Q: The target is a nitrogen fixation protein from Hyphomicrobiales: MRVAVASDDFLNVTGHAGKAVRFLVYEAEANVPPREVGRLDLAADLTIHEFRCDGPHPLFGMRAVIAGSAGAGFVRRLAEHGVETAITAERDPATAVSHWAAGTLAPPGPHDHEGGCGCNCG

The starting binder is a nanobody: QVQLQESGGGLVQAGGSLRLSCAASGYTIDDLLTGWYRQAPGKEREFVAAIAYEDRTRYADSVKGRFTISRDNAKNTVYLQMNSLKPEDTAVYYCAAVVQIGTPKSYWGQGTQVTVSS

Folding the sequences together gives this model.
């Protein structure tokens, strides 16, 4: 399973997934340590917030996206493409992926939710 | 560099079937998110179907149960089997793909015309 983690510094789980340009990409499976298989570095006009047309997007092929926060529009748009969004207070990306794969991922904190929604193409 | 070549379009009667092919070169298709999009005259391009890493598939509601996307890694090709075709399926069909790691770039084929007569 390929899982993306929003990570502005490539070190920590970060929030604002709809405007994020940087993601760590892991190969994950339950009860196995996750393996970082690559990194995703989006151009500014390819954030989910800015991506306005129908077409393939690298996040639409992930099993899930893990972030510290995401807007309702981001969550809805990824769900339309069959992609789970998991919001968490966990700060360590590998730990977050491992817990997600086990179904034990820590929930978001009280202040981690974003308001608003992203725009869609079409 | 990824190159995509569509084939299999044509003219068919309503209720008929066609199979579109999208042959990829320059990348192994199991490393791509690959999909089919279509554009009818005077309309915006719309999503039809996609196949992701690990063969997860997704379909537009308008084609569910009639269209099937599949992948043949040995031939580096993605297929769209279109059954029970309707006149509203008439469009240019585009194969498109994106690399999921690094600095992403999307790739589009030239398109293939599908015409469904009543």

Where does it sit?

A: It covers the target's D54 to M62 stretch. CDR3 also reaches the target's V37 to D41 strand, while CDR2 lies near target R2 and E80 to G82. Numbering is sequential along each chain, with no antibody scheme. Every structure and effect on binding here is computed rather than measured.

Q: Is R56H+V98I in the binder bad news for binding?

A: No, the prediction is neutral, so the starting design remains the current lead. Binder R56 hydrogen-bonds to the backbone of target G61, M62 and G82, whereas histidine only grazes G82. Isoleucine, like valine, rests against target P56, H57 and P58.

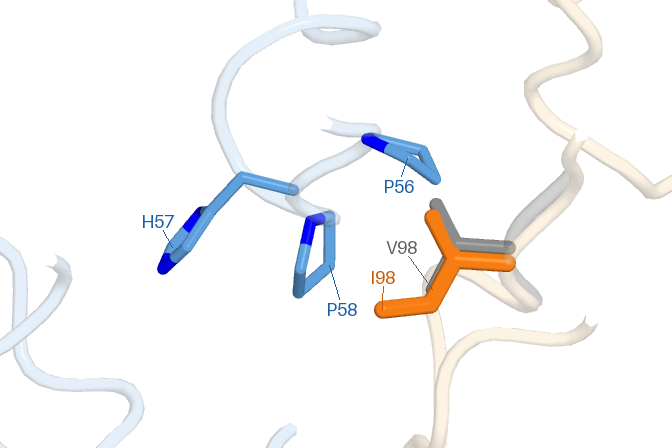
V98I beside target P56, H57 and P58, with the old side chain gray, the new one orange and target residues blue. In every panel, a dashed line is a polar contact in that particular model; a bond that most other predictions lack is treated as absent in the text.

Q: Would L33Y+V98I+Q100L bind any differently from the current lead?

A: Yes, more strongly by prediction, and it becomes the current lead. Binder Y33 and I98 keep their predecessors' contacts along target P56 to G61. Binder L100 gives up glutamine's hydrogen bonds to the backbone of target P58 and G61 but still lies against both. Extra nonpolar surface may suit this proline-rich patch, though no single mutation can be credited.

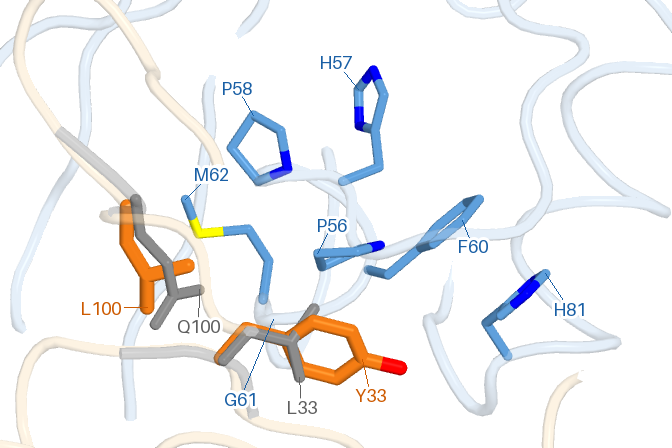
Q100L and L33Y near target P56, P58, F60 and G61.

Q: Could A52V+I98R cost the binder some grip?

A: Yes, the predicted grip loosens sharply. In the current lead, A52 meets target G61 and I98 meets target P56 to P58. The mutant cannot be placed reliably, so there are no new contacts to explain the loss.

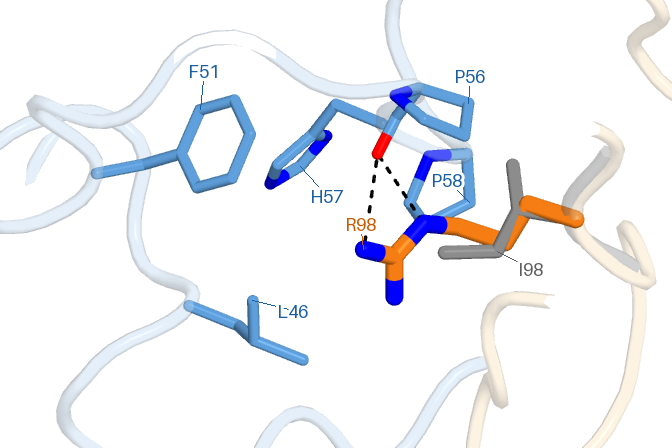
I98R with target P56, H57 and P58.

Q: Does R58N+S106Q improve, impair or maintain binding?

A: It is predicted to improve binding, and both mutations carry forward. Binder N58 preserves arginine's hydrogen bond to the target's E80 backbone and its contact with H81. Binder S106 simply touches target P56, while the longer glutamine also covers G55 and hydrogen-bonds to the D54 and P56 backbone. That reach may help, although binder Y37 and F47 lose their contacts with target D54.

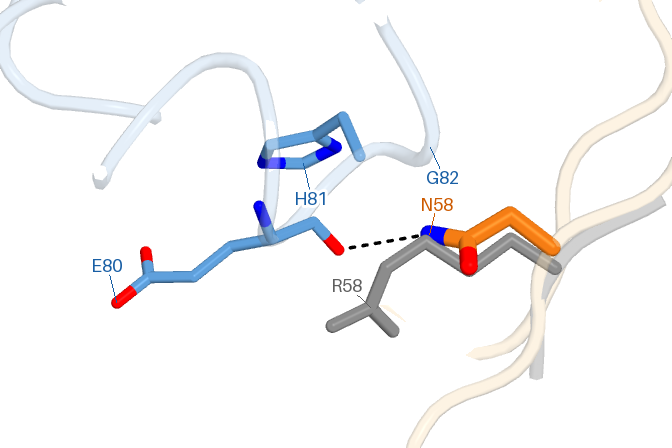
R58N beside target E80, H81 and G82.

Q: Is the interaction likely to be reinforced by L100W+G102A?

A: No, it is predicted to be badly undermined. Tryptophan leaves leucine's place on target P58 and G61 for V25 and G38, which binder I101 no longer touches. Alanine loses glycine's backbone hydrogen bonds with target R39 and D41. The added bulk seems to rearrange the CDR3 tip.

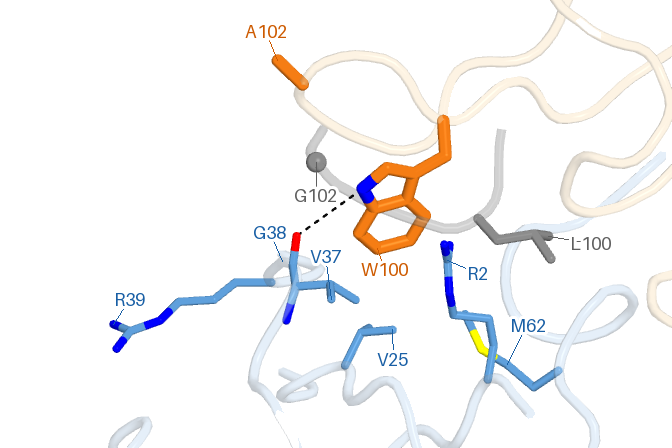
L100W and G102A near target V25, G38 and R39, with the old binder laid onto the new pose.

Q: Is the N58Q+G102Y mutant a stronger or weaker binder than the current lead?

A: Much weaker, as modelled. Glutamine still touches target H81 but loses the bond to E80, and binder Y53 loses its bond to target E27. Tyrosine keeps glycine's backbone pairing with target R39 and D41, so the contacts do not fully explain so large a drop.

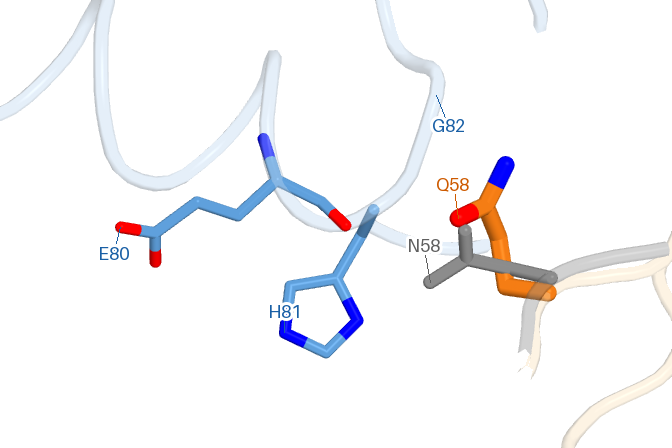
N58Q beside target E80, H81 and G82.

Q: Is Y53W+T103I bad news for binding?

A: Yes, predicted binding suffers. Tryptophan still lies against target R2 and E27 but lacks tyrosine's hydrogen bond to E27. Binder position 103 only brushes target D41 either way. The lost bond is the visible difference, but either mutation could be responsible.

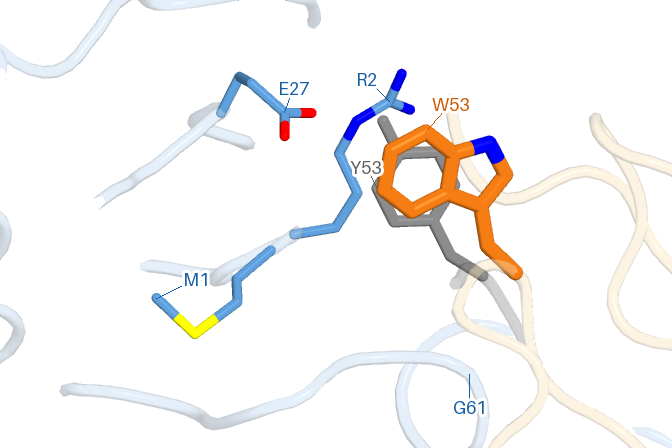
Y53W near target R2 and E27.

Q: Would R56I+I98S bind any differently from the current lead?

A: Yes, it is expected to bind more weakly. Arginine's hydrogen bonds to the backbone of target F60, M62, H81 and G82 give way to a faint touch on R63. Serine keeps target P56 and H57 but misses P58, suggesting poorer coverage of that patch.

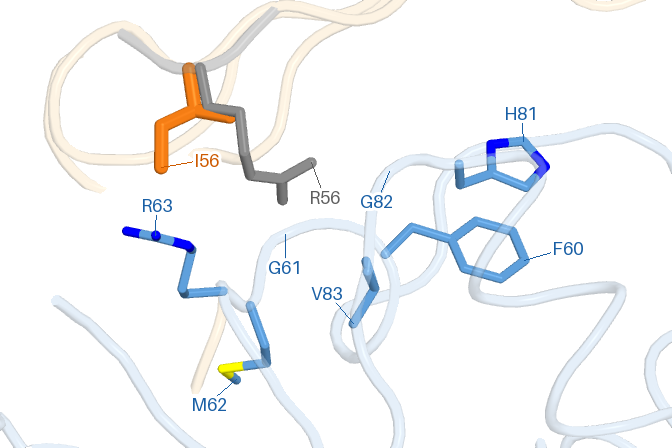
R56I among target F60, M62, R63, H81 and G82.

Q: Could Y53Q+I98A loosen the binder's grip?

A: Yes, the modelled grip loosens. Glutamine keeps target R2 but loses E27. Alanine still touches target P56, H57 and P58, though it presumably buries less surface than isoleucine. The two effects cannot be separated.

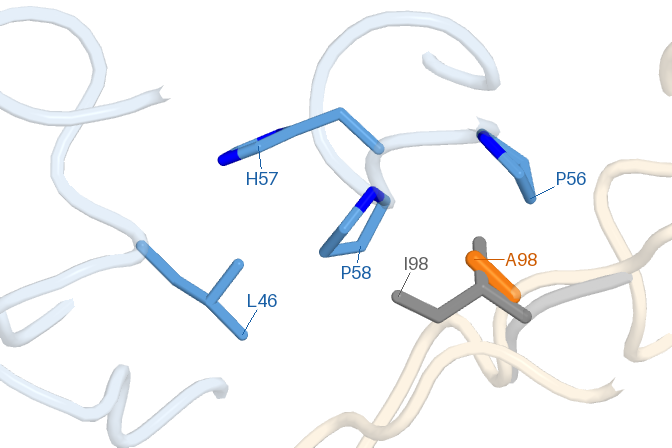
I98A beside target P56, H57 and P58.

Q: What is the estimate for G102E+P104W: improved, impaired or maintained binding?

A: Greatly impaired, by prediction. Glutamate loses glycine's backbone pairing with target R39 and D41. Tryptophan retains proline's contacts with target L40 and P58 but not L42. CDR2 loses contacts too, suggesting a disturbance that spreads beyond CDR3.

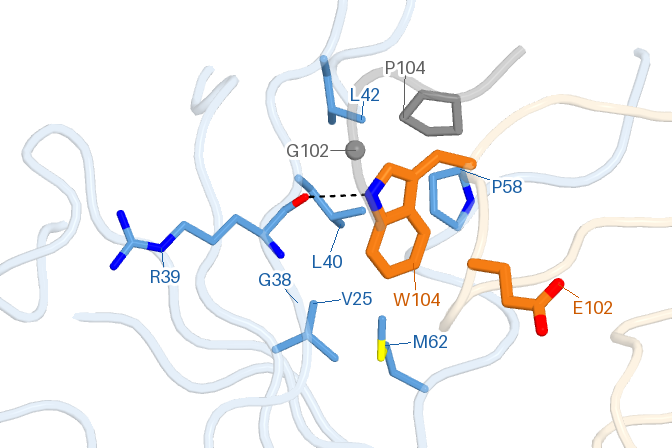
P104W and G102E near target R39, L40, L42 and P58.

Q: Is R56L+L100A+G102S likely to reinforce the interaction?

A: No, it is expected to undermine it severely. Binder L56 touches target R63 but cannot make arginine's hydrogen bonds. Binder A100 loses hold of target P58 and G61, and S102 merely skims target R39 instead of pairing with the strand. Any of these losses could contribute.

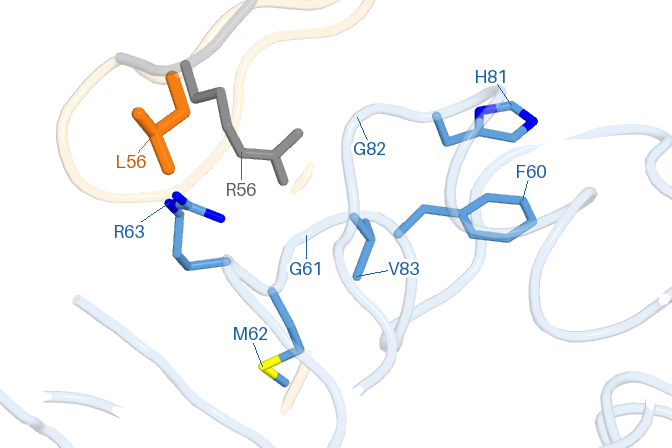
R56L among target F60, M62, R63 and G82.

Q: Is V99P+I101F stronger or weaker than the current lead?

A: Stronger in the prediction, and it takes over as the current lead. Phenylalanine keeps isoleucine's contacts with target V25 and G38 and adds R2 and V37, while binder L100 gains target M62. Proline, like valine, hardly meets target P58. The aromatic ring may cover the strands better, and proline may stiffen the loop.

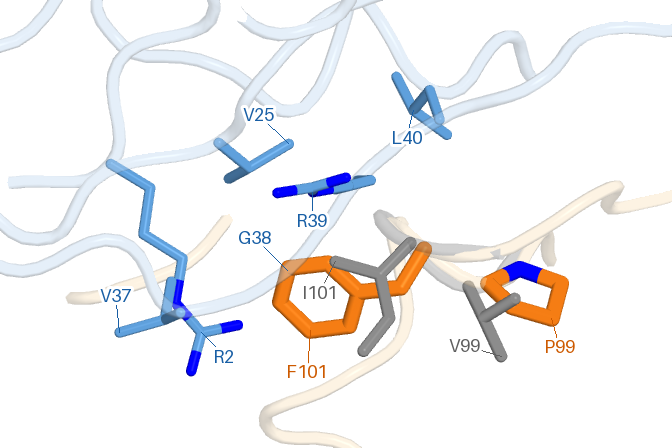
I101F and V99P with target R2, V25, V37 and G38.

Q: Is Y53M+N58S bad news for binding?

A: No, it is computed to be about neutral, and the current lead stays. Methionine keeps target R2 but loses E27, and serine lets go of target E80 and H81. The hydrogen bonds from binder Y53 and N58 therefore look dispensable here, which cautions against blaming earlier losses on them alone.

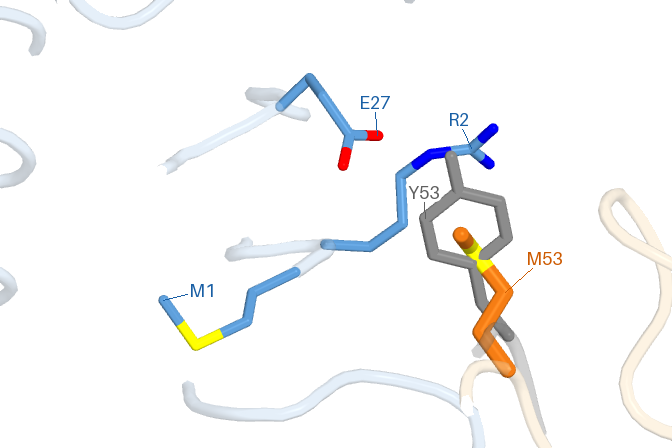
Y53M near target M1, R2 and E27.

Q: Would A96Y+T103R change how well the binder holds the target?

A: Yes, the predicted hold is far weaker. Arginine trades threonine's hydrogen bond to the target's D41 backbone for a salt bridge with D41 and contact with A43. Tyrosine touches target P56 as alanine does, but binder Y37 loses that residue, and binder R45 and Q106 lose their bonds to target D54. Crowding by the larger ring is a plausible cause.

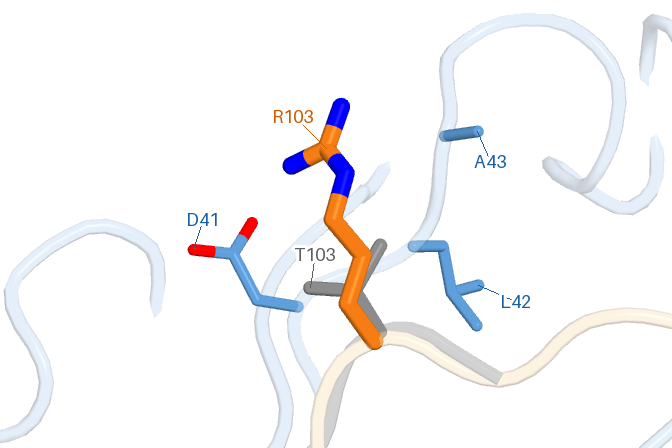
T103R beside target D41, L42 and A43.

Q: Could I98M+F101Y cost some grip?

A: Yes, the grip is predicted to loosen. Methionine keeps isoleucine's partners and adds target L46, while tyrosine hydrogen-bonds to target R2 where phenylalanine leans on it. Binder T103 and P104 lose packing against target D41 and P58, respectively, so the new contacts may come at the expense of the loop's fit.

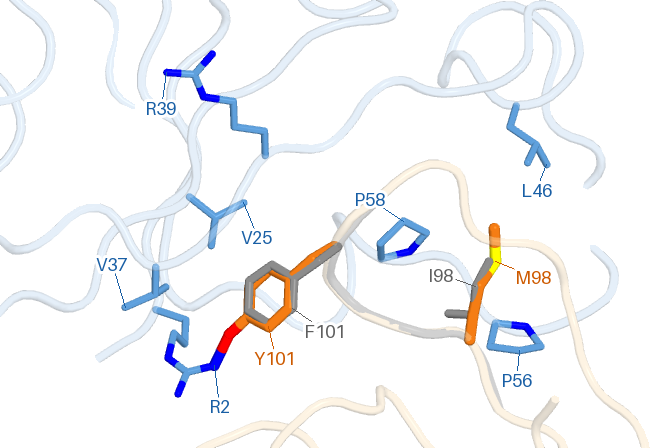
F101Y and I98M with target R2, V25, L46 and P58.

Q: Should A97S+G102P improve, impair or maintain binding?

A: It is predicted to impair binding heavily. Binder position 97 only grazes target P56 in either form. Proline has no backbone NH to donate, and glycine's pairing with target R39 and D41 disappears. Binder F101 also slips off target R2 and V37, consistent with a distorted loop.

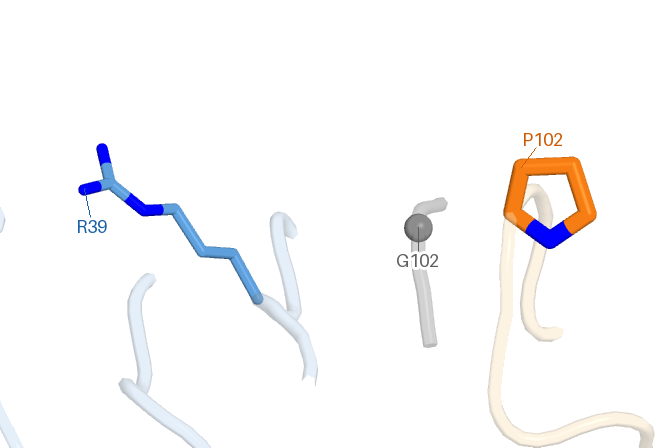
G102P near target R39.

Q: Which design comes out best overall?

A: The one carrying L33Y+R58N+V98I+V99P+Q100L+I101F+S106Q, which is predicted to bind far better than the start, with a confidently modelled interface: QVQLQESGGGLVQAGGSLRLSCAASGYTIDDLYTGWYRQAPGKEREFVAAIAYEDRTNYADSVKGRFTISRDNAKNTVYLQMNSLKPEDTAVYYCAAIPLFGTPKQYWGQGTQVTVSS

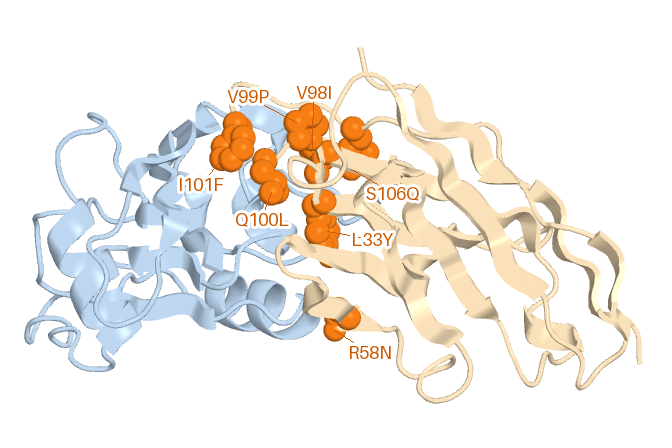
The final complex, with the target pale blue, the binder pale orange and side chains that differ from the start as orange spheres.

Q: What does this target want from a binder?

A: The predictions favor close, largely nonpolar coverage of target P56 to M62 by binder Y33, I98 and L100. They also favor F101, alongside P99, against target V25, V37 and G38, with binder P104 on target L40 and L42. Around that core, polar binder side chains reach the target's backbone: Q106 at D54 and P56, and R56 at F60, M62 and G82. Binder positions 53, 56 and 58 show some tolerance for change.

The most consistent preference is for glycine at binder position 102, which pairs with target R39 and D41. Every mutant replacing it fares far worse, even when the pairing survives, perhaps because the loop needs glycine's small size or backbone freedom. Each of those mutants carries other changes, so this remains an inference. With the same caution, the predictions favor keeping binder position 96 small, avoiding tryptophan at 100 and 104, and choosing a branched hydrophobic side chain at 98 over a charged, tiny or longer one.